Minibinder replacements against a Bacillus alpha/beta hydrolase-like protein

Target, a KANL3/Tex30 alpha/beta hydrolase-like domain-containing protein from an unclassified Bacillus: MAYTLFKHDESAGGLAIVLPGMGYTAQAPLLHFATGIYFEAGYDVLHVNYKYSRDEMEALSGEEFEGDVRAVIDNVLSESTYHDFSLIGKSIGTKALSYLLKDERFGLARVVWLTPLLHSDHVFEVMSSSGHDGLVVIGDQDPFYNEERYAELKRKPHLECHLVEGTEHSLQVEGNALRSIDVLKDVMVLVDGFCKKG

Starting design, an 83-residue minibinder: SLLDEFFELFAPLVSSGAPDPEDYRALSAFINDSDLSESELFLMELALDNPSFRLLFRRTNASADEAEDAFDEFFFDDDSRRR

Predicted structure:
């Protein structure tokens, strides 16, 4: 599994791990600018770049997906030492997050949940019970949005939840590119504020 | 199959014009009510999660079969040609 590690010239104390969607890559707008925000804040930034053929994807189990992601992270952490972790997940990347948050290395990590898979019992249960400080951003026209589960997450003291009206699974407004840029800015303001709170 | 049903619900989202909010609600109900395998989820996520695919095919008047063919061409056709 491919990865990119963006390192500062001096040793960084913290690592931000970007777990993209299957189709929403780490170079797509939300994750591109989140990478910039965390890098400017002094984090090294890891992009985990999954790419599967159709045949591989049709055979892929959740266990195999978790294992592929963990192998990248283990390799990077065997070569560099960090004392502080931030995890940024998008879509299917929030499934990877839900596995990683059981790892003691990430016990104090702060988490950004972008368009999380709220239909998934596992993702929802980890988000609600993990205790990790988290930012949650999802659109009300996202097919994975679940109103009852979102309302429960919004009551959790460790989560800062934002529902973005009129947006879908990319946090974009269909048919309106300029409005989607406005939304992108608003979401990146939330990410920047969350990053600086830690 | 569940993928066939997915593409029936997905086709309006990639057709010309802005999709109605009810198209997203129908797809959401399908996702929440269905027992999706992990591989089905990964493939559906690929279609839903790529803004370029959805933007670039929005102007087609796609049937479910045409939407599935466009999906395979967009995401996997280059992999086929390189083998």
């Amino acid at each position: 599994m491919a990865y990119t590690l963006f390192k500062h010239d001096e040793s960084a104390g913290g690592l931000a791990i970007v777990l993209p969607g299957m189709g929403y890559t780490a170079q797509a707008p939300l994750l591109h600018f989140a990478t910039g925000i965390y890098f400017e804040a002094g984090y090294d930034v890891l992009h985990v770049n999954y790419k599967y053929s159709r045949d591989e994807m049709e055979a892929l189990s959740g266990e195999e997906f978790e294992g592929d992601v963990r192998a990248v992270i283990d390799n990077v952490l065997s070569e560099s030492t960090y004392h502080d972790f931030s995890l940024i997940g998008k879509s299917i990347g929030t499934k990877a997050l839900s596995y990683l948050l059981k790892d003691e290395r990430f016990g104090l990590a702060r988490v950004v949940w972008l368009t999380p898979l709220l239909h998934s019992d596992h993702v929802f249960e980890v988000m609600s019970s993990s205790g990790h400080d988290g930012l949650v951003v999802i659109g009300d026209q996202d097919p994975f949005y679940n109103e009852e589960r979102y309302a429960e997450l919004k009551r959790k003291p460790h989560l800062e939840c934002h529902l973005v009206e009129g947006t879908e699974h990319s946090l974009q407004v269909e048919g309106n590119a300029l409005r989607s840029i406005d939304v992108l800015k608003d979401v990146m303001v939330l990410v920047d504020g969350f990053c600086k709170k830690g | 199959s569940l993928l066939d049903e997915f593409f029936e619900l997905f086709a309006p989202l990639v057709s010309s014009g802005a999709p109605d909010p009810e198209d997203y609600r129908a797809l959401s109900a399908f996702i929440n009510d269905s027992d999706l395998s992990e591989s089905e989820l990964f493939l559906m996520e690929l279609a839903l999660d790529n803004p370029s695919f959805r933007l670039l095919f929005r102007r087609t008047n796609a049937s479910a079969d045409e939407a599935e063919d466009a999906f395979d061409e967009f995401f996997f056709d280059d992999d086929s040609r390189r083998r």

The target's site combined nonpolar side chains (Met22, Met57, Phe65, Ile92, Pro143, Phe144) with loop backbone and polar groups such as Ser91, Lys95 and His169. The starting binder met it mainly through helices 2 and 3. Nothing was measured in a lab: every structure and outcome was computed.

1. Note on tryptophan in place of binder Phe71: predicted binding stayed put. Phenylalanine had only grazed target Arg54 from helix 5, and the larger ring rested against it without evident benefit. Phe71 was kept.

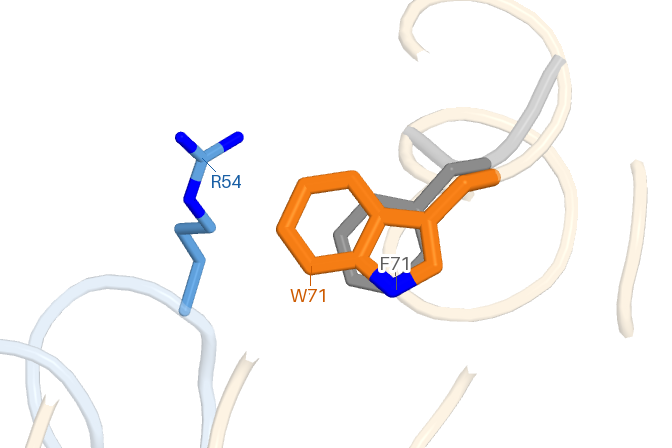
Tryptophan in place of Phe71 near target Arg54, with the old side chain gray, the new one orange and the target's residues blue. The close-ups each come from a single predicted structure, whose polar contacts are dashed; the text counts only contacts that most of the models share.

2. From what the model said, tyrosine in place of binder Leu46 likely diminished binding. This helix 3 position still touched target Met22 and Met57 and now reached Gly23, but binder Asn50 lost its hydrogen bond to the Gly23 backbone and binder Leu41 left target Ile92. The rigid ring may have displaced its neighbours. Leucine stayed.

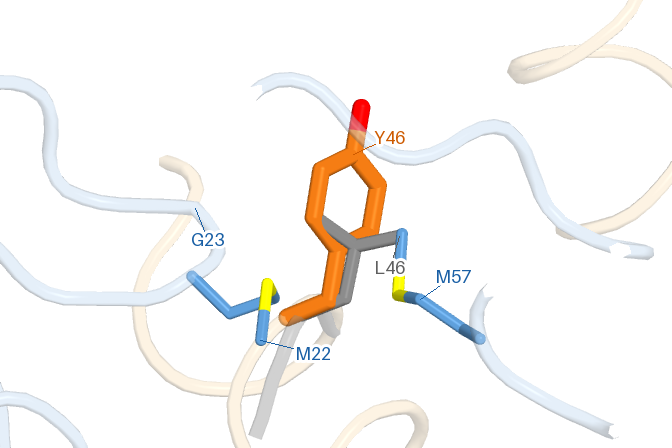
Tyrosine in place of Leu46, with target Met22, Gly23 and Met57.

3. Against the best design so far, tryptophan in place of binder Leu43 was predicted to make a poorer binder. Leucine had touched target Met57, while tryptophan also covered Arg54 and Glu58. The added contacts did not explain the decline, and the replacement was dropped.

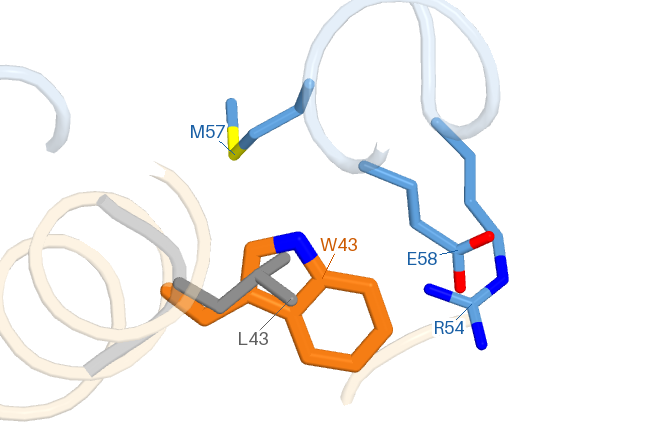
Tryptophan in place of Leu43, with target Arg54, Met57 and Glu58.

4. With phenylalanine in place of binder Tyr24, predicted binding went down. The helix 2 ring still lay against target Gln141 and Glu168, but without its hydroxyl it lost the hydrogen bond to Glu174, a plausible cause. Tyrosine was retained.

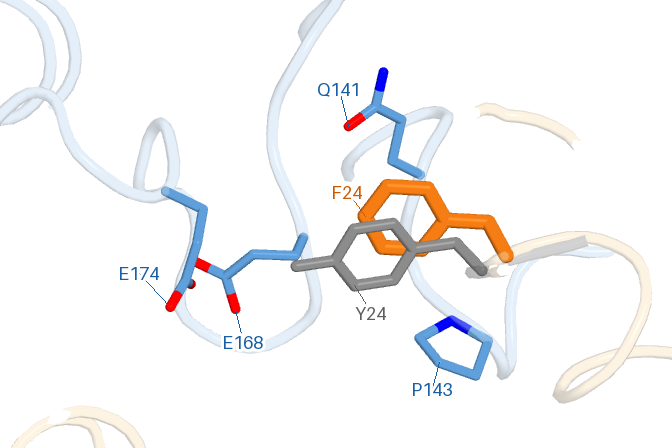
Phenylalanine in place of Tyr24, with target Gln141, Pro143, Glu168 and Glu174.

5. According to the model, glycine in place of binder Asp49 likely enhanced binding. Aspartate, in helix 3, had formed a salt bridge with target Lys90 and hydrogen bonds to Ser91 and the backbone of target Met22 and Tyr24. Glycine kept only a backbone-to-backbone bond with that tyrosine, while binder Glu45 settled against target Gly21 and Met22. Burying a carboxylate so near Glu45 may have cost more than its bonds repaid. Gly49 was carried forward.

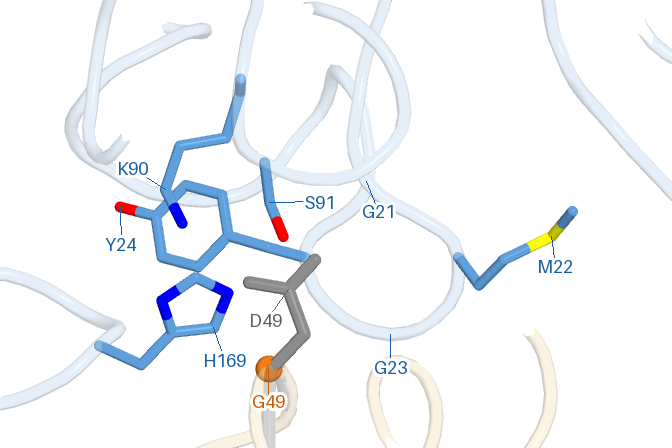
Glycine in place of Asp49, with target Gly21 through Tyr24, Lys90, Ser91 and His169.

6. Aspartate in place of binder Glu38 was predicted to give a better binder than the best design so far. The shorter helix 3 acid kept the salt bridge to target Lys95 and added a hydrogen bond to the Gly62 backbone, suggesting that its reach suited this loop's edge. Binder Gly49 also traded its bond with target Tyr24 for one with Ser170. Asp38 was adopted.

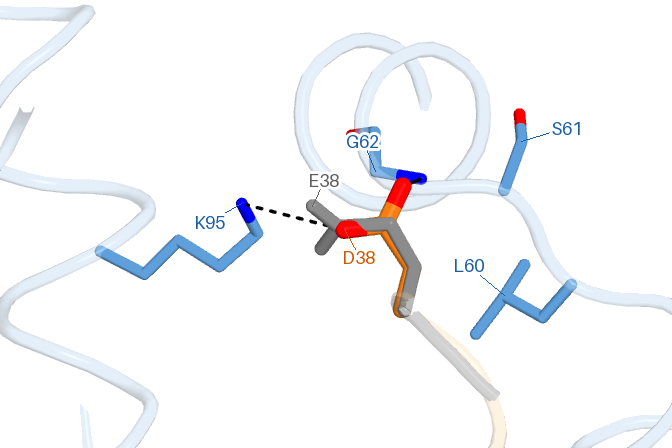
Aspartate in place of Glu38, with target Leu60, Ser61, Gly62 and Lys95.

7. Note on histidine in place of binder Asn32, tyrosine in place of Phe42 and methionine in place of Leu46: predicted binding went up. His32, in helix 2, gave up a hydrogen bond to target Asn146, kept one to the Tyr145 backbone and gained contact with Phe144. Tyr42 stayed among target Met22, Leu60, Phe65 and Ile92 while adding hydrogen bonds to the backbone of Leu60, Ser61 and Gly62. Met46 reached target Gly23 as well as Met22 and Met57. The round could not apportion the credit, and all three were carried forward.

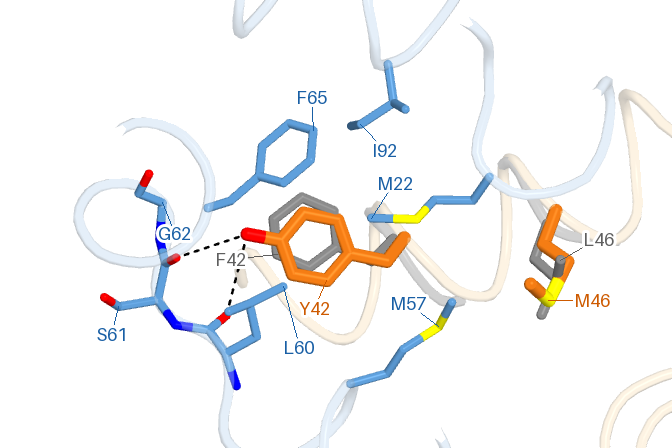
Tyrosine in place of Phe42 and methionine in place of Leu46, with target Met22, Met57, Leu60 through Gly62, Phe65 and Ile92.

8. From what the model said, phenylalanine in place of binder Leu43, aspartate in place of Glu45 and proline in place of Arg81 together likely had no effect on binding. Phe43 added contact with target Glu58. Asp45 lost the hydrogen bond to target Ser91 but bonded to His169 and the Ile92 backbone. Position 81 had no lasting target contact either way. None was kept.

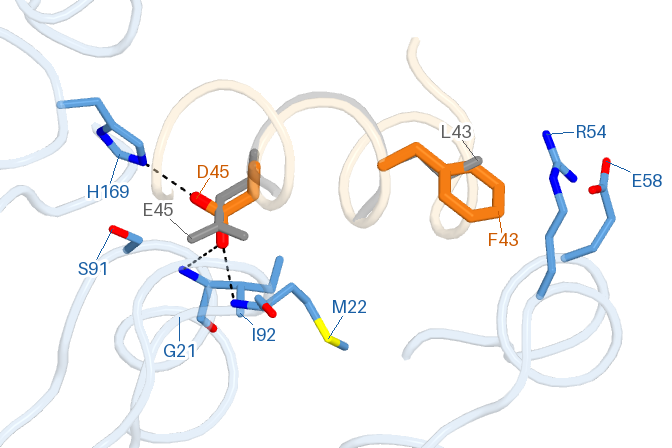
Aspartate in place of Glu45 and phenylalanine in place of Leu43, with target Met22, Arg54, Glu58, Ser91, Ile92 and His169.

9. Against the best design so far, phenylalanine in place of binder Leu41 was predicted to leave a poorer binder. Both side chains touched target Ile92, Leu117, His119 and Phe144, but binder His32 lost its hold on target Phe144, Tyr145 and Asn146. The bulkier ring may have nudged helix 2 away. Leu41 stayed.

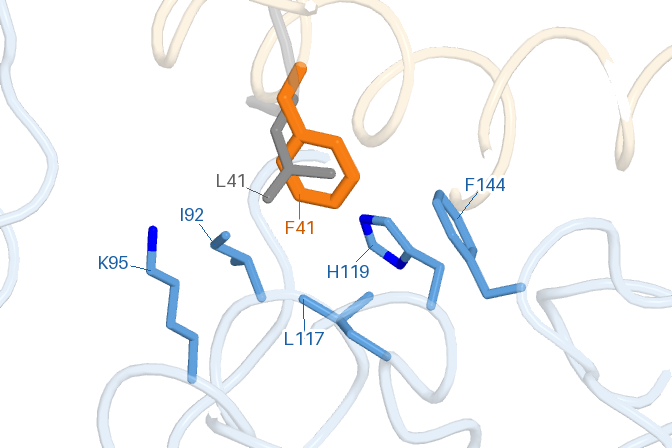
Phenylalanine in place of Leu41, with target Ile92, Leu117, His119 and Phe144.

10. With phenylalanine in place of binder Tyr24, serine in place of His32 and asparagine in place of Glu45, predicted binding fell sharply. Phe24 exchanged target Pro143 for Glu168, and little Ser32 made no lasting contact. Asn45 hydrogen-bonded to target Ser91 and His169 but lost the Met22 backbone bond and the contacts with Gly21 and Ile92. Any of these could have contributed, and all were discarded.

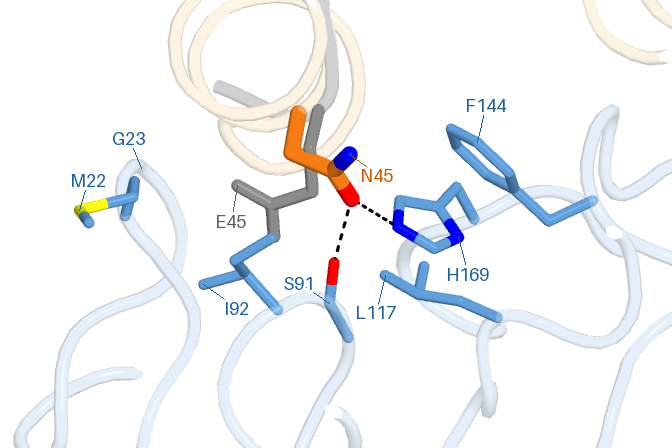
Asparagine in place of Glu45, with target Met22, Ser91, Ile92 and His169.

11. By the model's account, proline in place of binder Asp79 likely left binding unaffected. Neither residue made steady contact with the target from the end of helix 5, which probably explained the indifference. Aspartate remained.

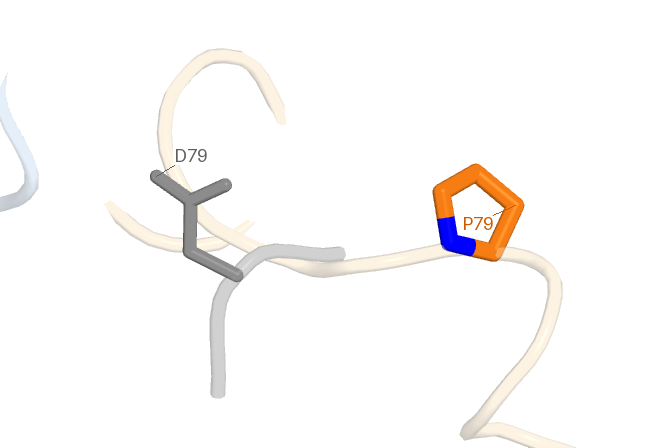
Proline in place of Asp79, with the old binder laid onto the new pose and no target residue near enough to draw.

12. Aspartate in place of binder Glu45, on its own, was predicted to leave the binder about level with the best design so far. It kept target Ile92 and the Met22 backbone bond, lost Gly21, and hydrogen-bonded to His169 instead of Ser91. Either acid apparently found enough polar partners here. Glu45 was kept.

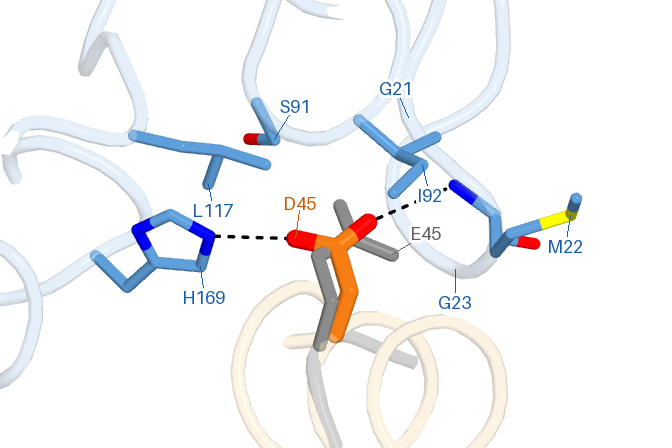
Aspartate in place of Glu45, with target Gly21, Met22, Ser91, Ile92 and His169.

13. Note on glycine in place of binder Ala18, valine in place of Leu41 and leucine in place of Met46: predicted binding went down. Loop position 18 had no steady target contact. Val41 held only target His119, losing Ile92, Leu117 and Phe144, and Leu46 held only Met22. Thinner nonpolar packing was a likely cause, though no single replacement could be blamed. The set was dropped.

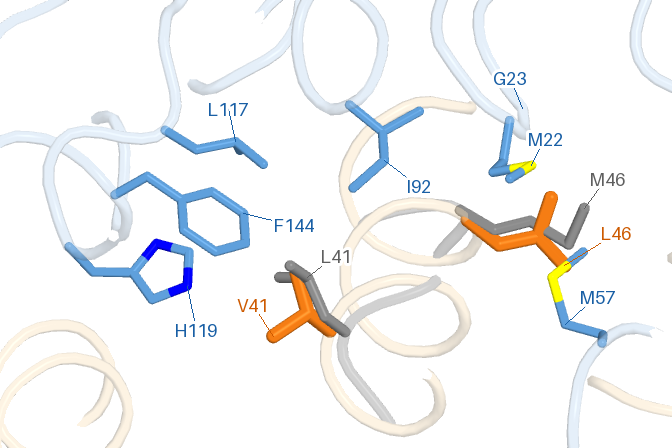
Valine in place of Leu41 and leucine in place of Met46, with target Met22, Met57, Ile92, Leu117, His119 and Phe144.

14. From what the model said, leucine in place of binder Tyr42 likely diminished binding. Leucine touched target Leu60 and Ile92 but lost Met22, Phe65 and all the hydrogen bonds to the loop backbone. The pocket seemed to favor a ring with a polar tip, and Tyr42 stayed.

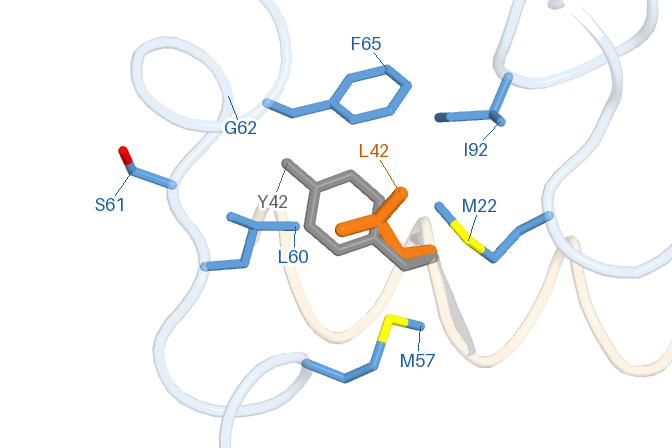
Leucine in place of Tyr42, with target Met22, Leu60 through Gly62, Phe65 and Ile92.

15. Against the best design so far, glutamine in place of binder Met46 was predicted to make a far poorer binder. Methionine had nestled against target Met22, Gly23 and Met57, whereas the variant could not be placed reliably, leaving its contacts unknown. A polar amide of similar length presumably suited this greasy patch badly. Met46 was retained.

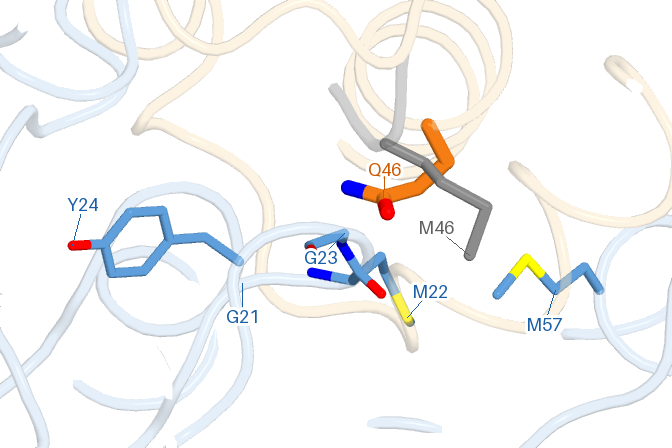
Glutamine in place of Met46, laid onto the earlier design's pose, with target Met22, Gly23 and Met57.

16. With glutamine in place of binder His32, valine in place of Leu41 and leucine in place of Met46, predicted binding dropped steeply. The pose shifted, Gln32 made no steady contact, Val41 again held only target His119, and Leu46 lost Gly23. Round 13 shared the latter two replacements and fell less, which pointed toward a role for His32 without isolating it. None was adopted.

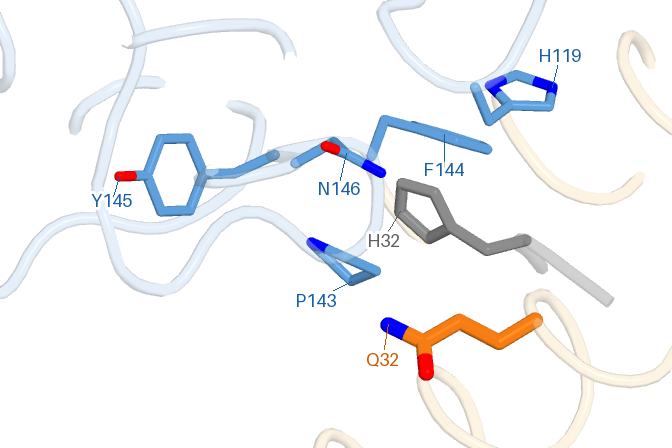
Glutamine in place of His32, with target His119 and Pro143 through Asn146.

The best design overall came from round 7 and differed from the start by His32, Asp38, Tyr42, Met46 and Gly49. It had a confidently modelled interface and was predicted to bind far better than the starting design.

Final design: SLLDEFFELFAPLVSSGAPDPEDYRALSAFIHDSDLSDSELYLMEMALGNPSFRLLFRRTNASADEAEDAFDEFFFDDDSRRR

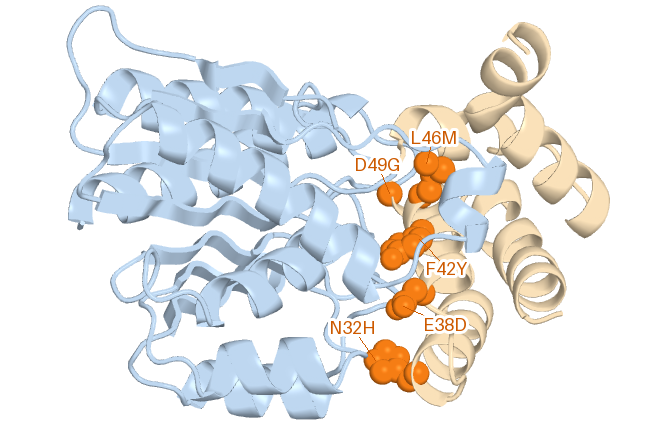
The final complex, with the target pale blue, the binder pale orange and the side chains that differ from the start as orange spheres.

The predictions favored an interface centred on binder helix 3. Its core was a medium aliphatic side chain at 41 against target Ile92 and Phe144, tyrosine at 42 reaching the backbone of target Leu60 through Gly62, and a flexible nonpolar residue at 46 against target Met22 and Met57. Around these, they favored a short acid at 38 near target Lys95, either acid at 45, and glycine over aspartate at 49. On helix 2, they supported tyrosine at 24 and, less directly, histidine at 32 beside target Phe144.

The predictions counted against aromatic rings at binder positions 41 and 46, tryptophan at 43, leucine at 42, phenylalanine at 24 and especially glutamine at 46. Valine at 41 and serine or glutamine at 32 fared poorly, but only in combinations. The replacements tried in helix 5 brought no predicted gain.